Biochemist: The target is an antibiotic biosynthesis monooxygenase family protein from Streptomyces.

Target sequence: MSEVRVLVHHHAEQPEEIRRAYHEVSEALAGVPGMLGNELLESVAGRPGFVVLSRWRDLPSFLAWERSDGHRPSTAALRPYRDRELTIPYAVYEVNAAY

Starting minibinder: MATIEELIELVEEYFEKLKEYLEKDEEEYRKLLSEFDRKFRDALEDSDLSEETKEKVEEYVDYLVDSAFYLVYDKDPEYLEEKFDELIEILEAD

Co-folded model of the target and the binder:
Amino acid sequence: MSEVRVLVHHHAEQPEEIRRAYHEVSEALAGVPGMLGNELLESVAGRPGFVVLSRWRDLPSFLAWERSDGHRPSTAALRPYRDRELTIPYAVYEVNAAY
Amino acid sequence: MATIEELIELVEEYFEKLKEYLEKDEEEYRKLLSEFDRKFRDALEDSDLSEETKEKVEEYVDYLVDSAFYLVYDKDPEYLEEKFDELIEILEAD
């Protein structure tokens, strides 16, 4: 099965709030089945803000976590900073190829 | 000034609209969810619900909008109904 990348856009007037929230959420996500890791990306050009990029073994493992009782409380610290000016603030990709 | 009943009517209206689009068009589904977020949040802000209830409801709406309902491949209307019923329960607890 193909690995999955999930990108969620965030924005705040005070970027330190996002950095703090990201670390809190990432500590809470330790040991989630199928999660391979995640990164906080800060924009250097284009749309200002941040992207949380998570990597998943496959789409079913991401969807199982998303539906789980742990999803809402684990991500709560980042939720106030979701970029609400985007109609779709997240994207989900299957890895088609890698070098 | 929005009443609890008017807020519940908005929730039910959008639940029925979202259910209709679950199997049709991802872009339209997401546009409708964004419209719900905006309209419901405006009505909630104008309501006379307690500030505690407004905060709980806003947090739950943030959770719903951050949802991956469309990412669930089977596009489950029963799951959607469950989430909207939970929102109504929070409103009714005021």
């Amino acid at each position: 099965m193909s690995e999955v990348r999930v990108l969620v856009h965030h924005h705040a007037e005070q970027p330190e709030e996002i950095r703090r929230a990201y670390h809190e959420v990432s500590e809470a996500l330790a040991g989630v089945p199928g999660m391979l890791g995640n990164e906080l990306l800060e924009s250097v050009a284009g749309r200002p803000g941040f992207v949380v990029l998570s990597r998943w073994r496959d789409l079913p493992s991401f969807l199982a976590w998303e539906r789980s009782d742990g999803h809402r409380p684990s991500t709560a610290a980042l939720r106030p900073y979701r970029d609400r000016e985007l109609t779709i603030p997240y994207a989900v990709y299957e890895v088609n190829a890698a070098y | 000034m929005a009443t609890i009943e008017e807020l519940i009517e908005l929730v039910e209206e959008y639940f029925e609209k979202l259910k209709e689009y679950l199997e049709k068009d991802e872009e339209e589904y997401r546009k409708l969810l964004s419209e719900f977020d905006r309209k419901f949040r405006d009505a909630l802000e104008d309501s006379d619900l307690s500030e505690e209830t407004k905060e709980k409801v806003e947090e739950y709406v943030d959770y719903l909008v951050d949802s991956a309902f469309y990412l669930v491949y089977d596009k489950d209307p029963e799951y959607l109904e469950e989430k909207f019923d939970e929102l109504i329960e929070i409103l009714e607890a005021d």

Structural biologist: Every structure here, and every gain, loss or lack of change, is computed rather than measured.

Biochemist: Would p.Ser67Thr make the binder better?

Structural biologist: Probably, yes, by a large predicted margin, making this the running best. In binder helix 3, serine only grazes target Glu66, whereas threonine hydrogen-bonds to it, perhaps because the added methyl orients the hydroxyl. Binder Ser34 and Asp66 also gain hydrogen bonds to the target's Thr87 backbone and Tyr90, respectively.

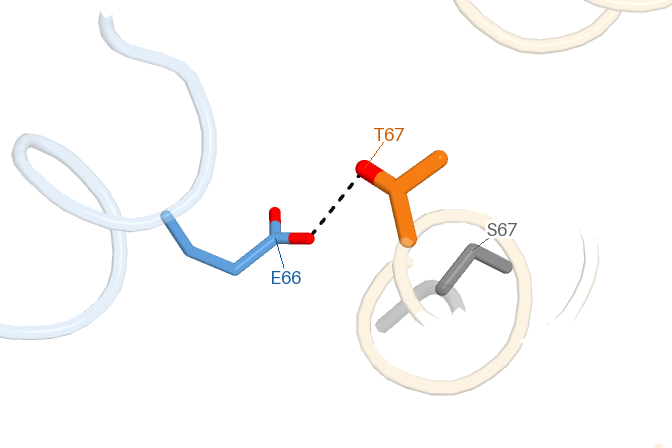
Binder p.Ser67Thr beside target Glu66, with the old side chain gray, the new one orange and target residues blue. Throughout, dashed lines are the polar contacts of just the one model drawn; a bond that most other predictions lack is treated as absent in the text.

Biochemist: How would you classify binding after p.Glu59Asp/p.Asp66Glu/p.Tyr79Arg: increased, decreased or unchanged?

Structural biologist: Greatly increased in the prediction, so this becomes the running best. Binder Asp59 keeps the salt bridges to target Arg72 and Arg79. Binder Glu66 still rests against target Tyr90 but loses aspartate's polar contacts, and binder Arg79, in helix 4, brings like charge against target Arg67. These contacts don't readily explain the gain.

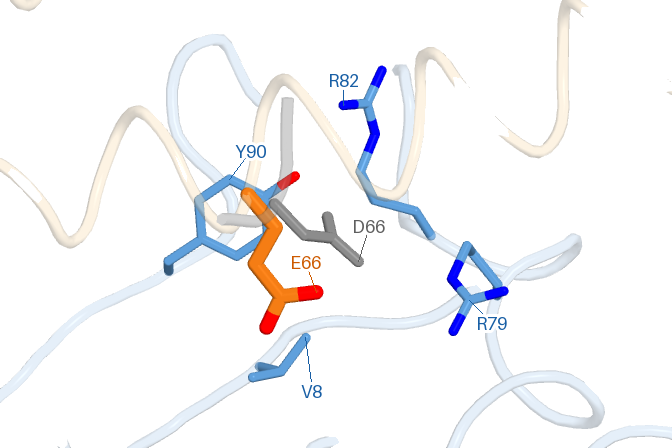
Binder p.Asp66Glu with target Arg79, Arg82 and Tyr90.

Biochemist: Should I expect p.Arg30Val/p.Arg41Trp/p.Arg79Gln to boost binding?

Structural biologist: No, expect little change; the running best stays. In binder helix 2, Val30 sits against target Ile88 and Trp41 against target Arg84, while binder Gln79 lets go of target Arg67. Relief from charge repulsion may offset that lost contact.

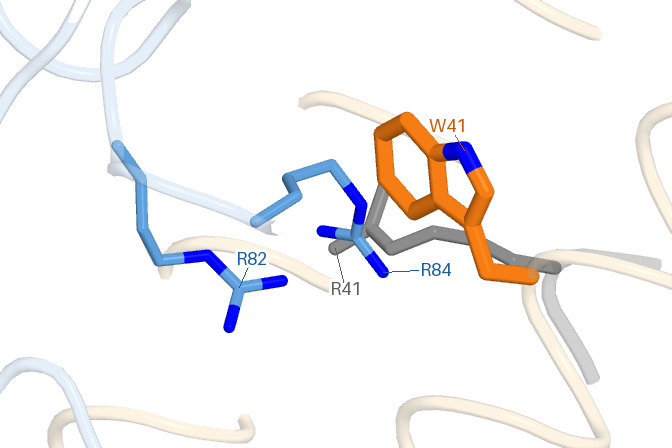
Binder p.Arg41Trp with target Arg82 and Arg84.

Biochemist: Does p.Glu58Gln/p.Asp62Asn/p.Tyr70Val strengthen binding?

Structural biologist: No, predicted binding gets weaker. In binder helix 3, Asn62 trades salt bridges to target Arg82 and Arg84 for hydrogen bonds, and Gln58 adds little. Binder Val70 reaches target Leu63 but loses the ring's contacts with target Phe62, Tyr90 and Val92. Lost charge or lost bulk could be responsible.

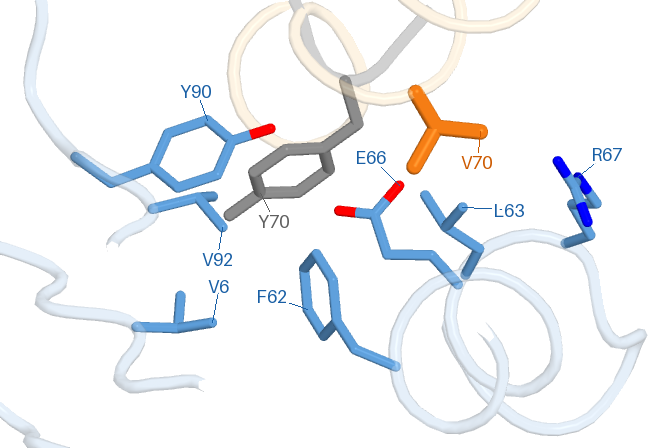
Binder p.Tyr70Val with target Phe62, Leu63, Glu66, Tyr90 and Val92.

Biochemist: Is complex formation favoured or disfavoured by p.Asp59Tyr/p.Val65Ile/p.Phe69Leu?

Structural biologist: Strongly disfavoured in the prediction, with no reliable placement of the binder. Previously, binder Asp59 pairs with target Arg72 and Arg79, Phe69 covers target Ile88 and Tyr90, and Val65 makes only glancing contact. Removing the acid or the ring may be costly.

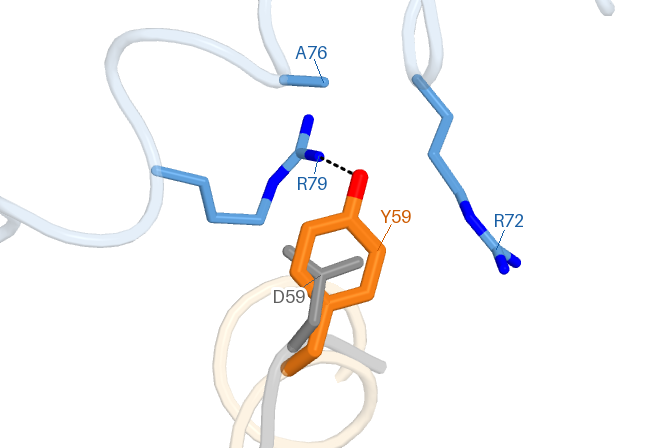
Binder p.Asp59Tyr with target Arg72, Ala76 and Arg79.

Biochemist: Would p.Asp37Leu/p.Tyr63Val/p.Asp76Ser improve the binder?

Structural biologist: Probably not; its predicted binding looks far worse. Binder Leu37, in helix 2, exchanges a salt bridge to target Arg82 for packing against Thr87 and Ile88. Binder loop residue 76 loses its bridge to target Arg67, and Val63 touches only target Arg72, where tyrosine also spans His71 and Arg79. The new packing apparently cannot compensate.

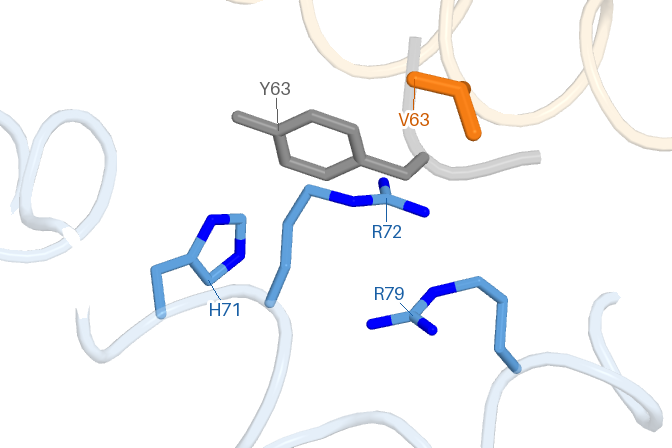
Binder p.Tyr63Val with target His71, Arg72 and Arg79.

Biochemist: Is binding increased, decreased or unchanged by p.Arg41Lys/p.Tyr70His/p.Tyr73Phe?

Structural biologist: Decreased, as modelled. Binder Lys41 still faces target arginines, and Phe73 keeps the contacts with target Leu63 and Val92. Binder His70 retains target Phe62 and Glu66 but loses Tyr90 and Val92, so its smaller ring is a plausible cause, though not an isolated one.

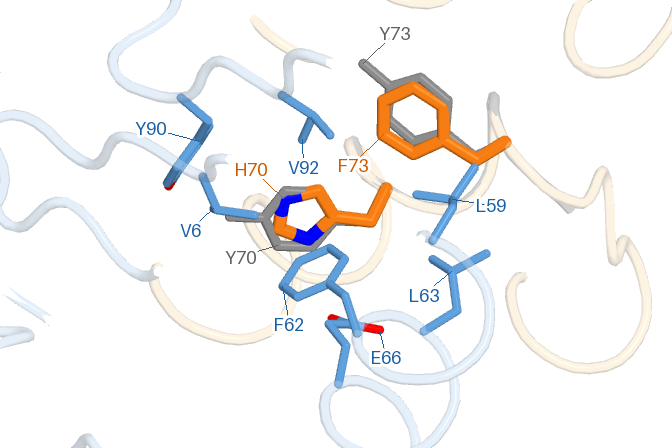
Binder p.Tyr70His/p.Tyr73Phe with target Phe62, Leu63, Glu66, Tyr90 and Val92.

Biochemist: Should I expect a boost from p.Asp37Glu/p.Asp59Gln/p.Tyr60Asp?

Structural biologist: No, expect a decline. Binder Glu37 pairs with target Arg84 as well as Arg82, and binder Asp60 replaces packing against target Arg72 with a salt bridge. But binder Gln59 forfeits both bridges to target Arg72 and Arg79, suggesting that where an acid sits matters.

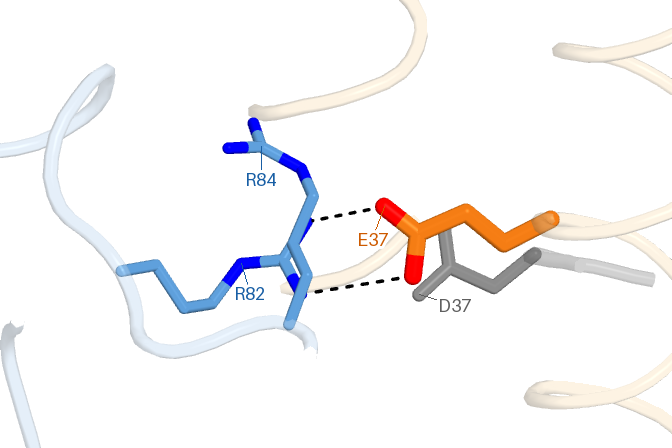
Binder p.Asp37Glu with target Arg82 and Arg84.

Biochemist: Does p.Asp37Glu/p.Asp59His/p.Glu66Asp strengthen binding?

Structural biologist: No, computed binding gets much weaker. Binder Glu37 and Asp66 both gain salt bridges to target arginines, yet binder His59 merely brushes target Arg79. Losing the acid at 59 may again outweigh gains elsewhere.

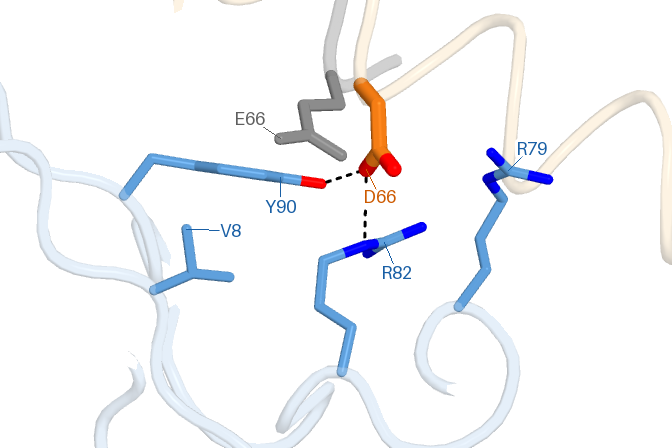
Binder p.Glu66Asp with target Arg79, Arg82 and Tyr90.

Biochemist: Is the complex favoured or disfavoured by p.Lys83Leu?

Structural biologist: Disfavoured, by prediction. Neither residue at this site in binder helix 4 touches the target steadily, and binder Thr67 even gains packing against target Glu66. The contacts leave the decline unexplained.

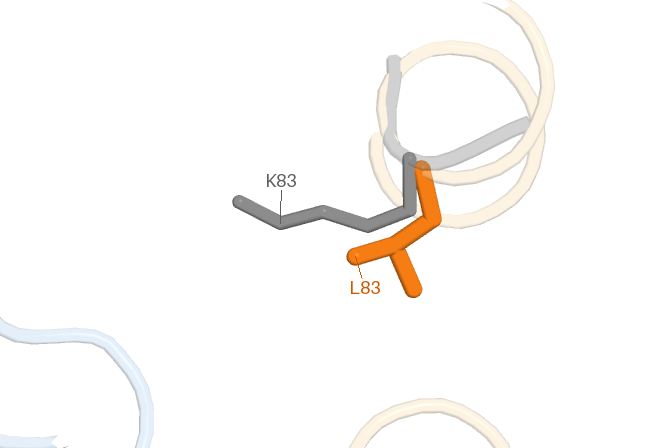
Binder p.Lys83Leu, with no target residue near enough to draw.

Biochemist: Would p.Arg41Phe/p.Asp62Gly/p.Tyr73Phe make the binder better?

Structural biologist: Probably not; it looks worse in the prediction. Both phenylalanines preserve the earlier packing, but binder Gly62 gives up salt bridges to target Arg82 and Arg84, and binder Asp76 loses its bridge to target Arg67. Glycine might also loosen helix 3.

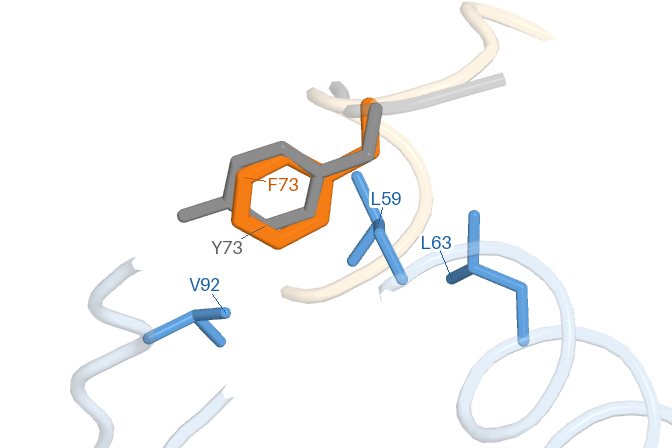
Binder p.Tyr73Phe with target Leu59, Leu63 and Val92.

Biochemist: How would you classify the effect of p.Asp37Ser/p.Ser50Lys/p.Leu64Ala?

Structural biologist: Predicted binding is sharply decreased. Binder Ser37 swaps the salt bridge to target Arg82 for a hydrogen bond to the target's Thr87 backbone. Binder positions 50, in a loop, and 64, in helix 3, make no lasting target contact before or after, so any effect there may act through the fold.

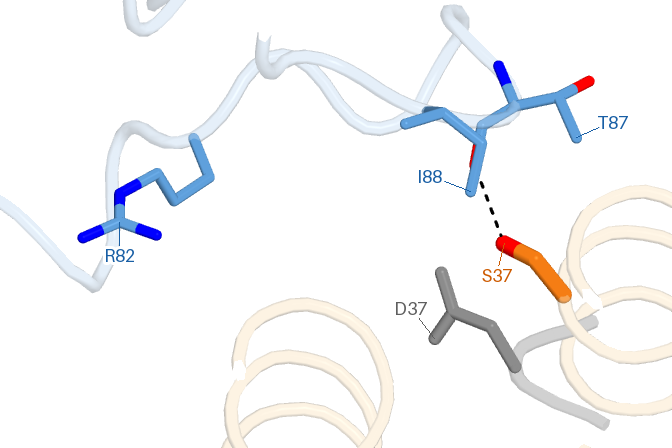
Binder p.Asp37Ser with target Arg82, Thr87 and Ile88.

Biochemist: Should I expect p.Glu66Asn/p.Tyr70Phe/p.Arg79Glu to boost binding?

Structural biologist: No, expect a steep decline, with no trustworthy docked arrangement. In the running best, binder Glu66 and Tyr70 both meet target Tyr90, and binder Arg79 lies against target Arg67. Without new contacts to inspect, the cause stays open.

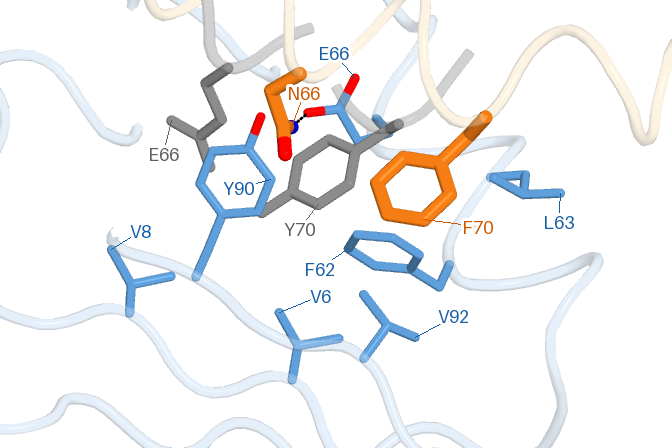
Binder p.Glu66Asn/p.Tyr70Phe with target Phe62, Glu66, Tyr90 and Val92.

Biochemist: Does p.Asp37Ser alone strengthen binding?

Structural biologist: No, modelled binding gets weaker. The salt bridge to target Arg82 disappears and serine finds no steady partner, which suggests the aspartate is useful. The earlier mutant adding p.Ser50Lys/p.Leu64Ala falls further, so that pair probably carries its own cost.

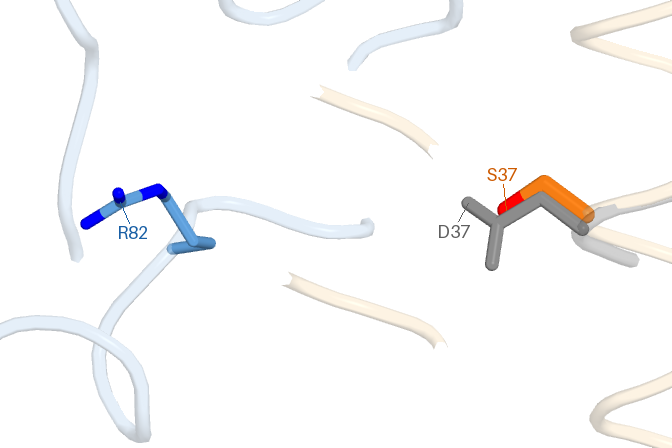
Binder p.Asp37Ser with target Arg82.

Biochemist: Is complex formation favoured or disfavoured by p.Asp62Leu/p.Val65Thr/p.Tyr73Phe?

Structural biologist: Favoured in the prediction, and this becomes the running best. Binder Leu62 sacrifices salt bridges but lies against target Arg79, Arg82 and Arg84, whose long side chains offer nonpolar surface, while binder Asp37 and Glu58 pick up bridges to target Arg84. Binder Thr65 gains a backbone hydrogen bond with target Tyr90, and Phe73 adds target Leu59 to its contacts. Better packing may explain the gain, but no single substitution can take the credit.

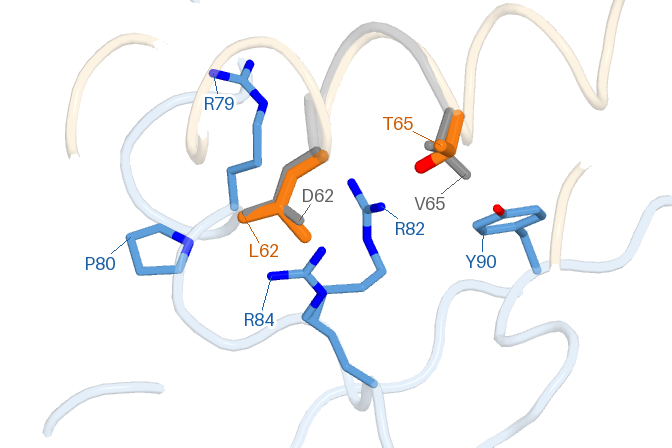
Binder p.Asp62Leu/p.Val65Thr with target Arg79, Arg82, Arg84 and Tyr90.

Biochemist: Would p.Arg30Leu/p.Ser34Gly/p.Glu89Lys improve on that?

Structural biologist: Probably not; predicted binding looks about the same, and the running best stays. Binder Leu30 has less contact with target Ile88, Gly34 loses the hydrogen bond to target Thr87, and binder position 89 remains off the interface. A restored bridge from binder Asp76 to target Arg67 may help compensate.

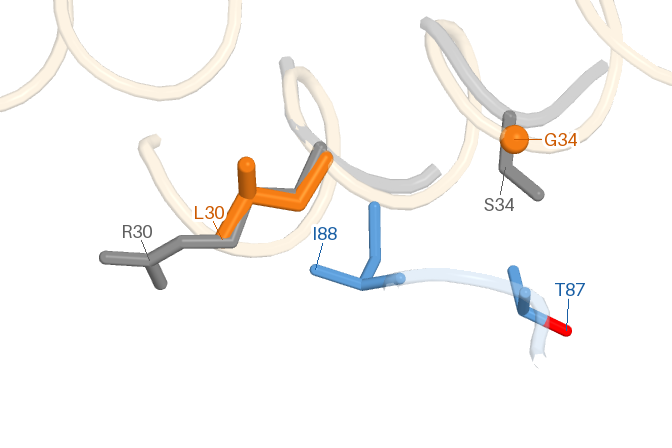
Binder p.Arg30Leu/p.Ser34Gly with target Thr87 and Ile88.

Biochemist: Is binding increased, decreased or unchanged by p.Tyr63His/p.Thr65Tyr/p.Phe69Ile?

Structural biologist: Greatly decreased by prediction, and the binder cannot be placed with confidence. The substitutions shrink binder Tyr63, which spans target His71, Arg72 and Arg79, remove the ring against target Ile88 and Tyr90, and add bulk at binder position 65. Any of these could spoil the fit of helix 3.

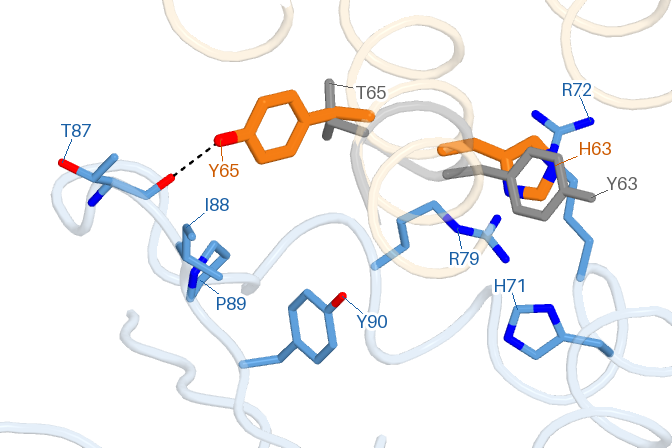
Binder p.Tyr63His/p.Thr65Tyr with target His71, Arg72, Arg79 and Tyr90.

Biochemist: Should I expect a boost from p.Asp59Glu/p.Leu62Gln/p.Arg79Ile?

Structural biologist: No, expect a large decline, with the binder shifting position. Binder Glu59 bridges to target Arg79 but not Arg72, and Gln62 only skims the arginines that leucine covers. Binder Ile79 loses the salt bridge and hydrogen bond that arginine makes to target Glu66 in the running best. These losses may add up.

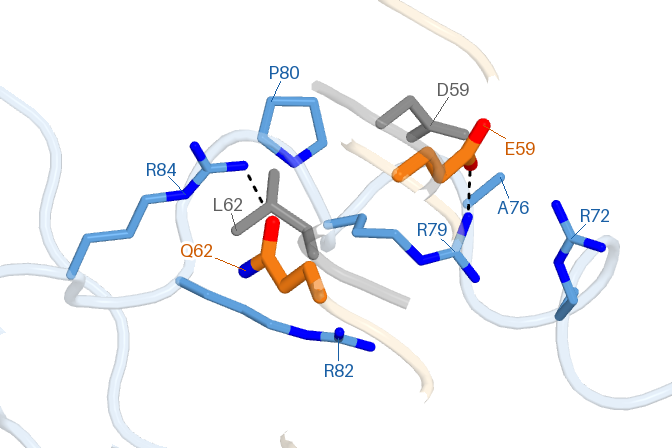
Binder p.Asp59Glu/p.Leu62Gln with target Arg72, Arg79, Arg82 and Arg84.

Biochemist: Does p.Phe69His/p.Tyr70Arg/p.Arg79Glu strengthen binding?

Structural biologist: No, predicted binding gets far weaker. Binder His69 loses target Ile88, while Arg70 leaves target Phe62 and Val92 and brings like charge near target Arg67. Binder Glu79 has no steady partner. Replacing the aromatic packing with more polar groups probably contributes.

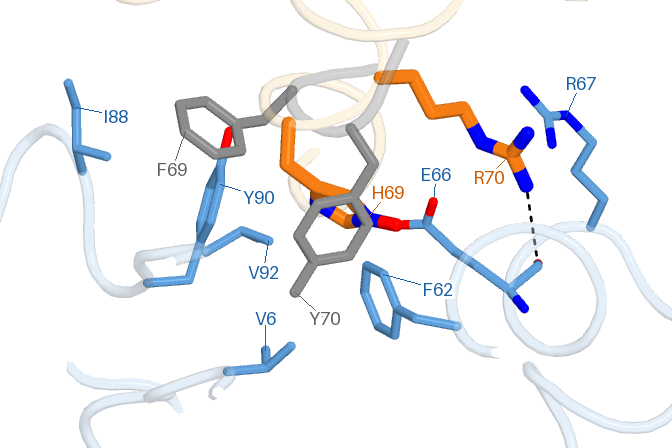
Binder p.Phe69His/p.Tyr70Arg with target Phe62, Arg67, Ile88, Tyr90 and Val92.

Biochemist: Which design is best overall?

Structural biologist: The one carrying p.Glu59Asp/p.Asp62Leu/p.Val65Thr/p.Asp66Glu/p.Ser67Thr/p.Tyr73Phe/p.Tyr79Arg. It is predicted to be far better than the start, with a confidently modelled interface.

Final sequence: MATIEELIELVEEYFEKLKEYLEKDEEEYRKLLSEFDRKFRDALEDSDLSEETKEKVEDYVLYLTETAFYLVFDKDPERLEEKFDELIEILEAD

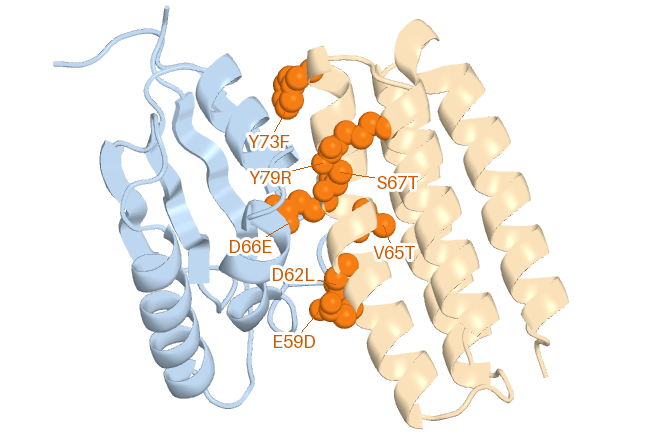
The final complex, with the target pale blue, the binder pale orange and side chains that differ from the start as orange spheres.

Biochemist: What does this target want from a binder?

Structural biologist: The predictions favour an interface carried by binder helix 3, combining acids and nonpolar packing around the target's arginines. That means Asp59 facing target Arg72 and Arg79, Tyr63 and Leu62 lying along arginine side chains, and Asp37, from helix 2, near target Arg82 and Arg84. Further along, they favour binder Glu66 against target Tyr90, Thr67 hydrogen-bonding to target Glu66, and the rings of Phe69, Tyr70 and Phe73 over the target's hydrophobic patch. Only the preferences for Thr67 and Asp37 rest on single substitutions; the others are inferred from combinations.

The predictions argue against removing the binder's acids at 37 or 59, shrinking or replacing its rings at 63, 69 or 70, and putting glutamate at 79. Binder positions 30, 34 and 41 appear more tolerant. Extra salt bridges alone are no guarantee of a predicted gain, and even a substitution away from the interface can be costly.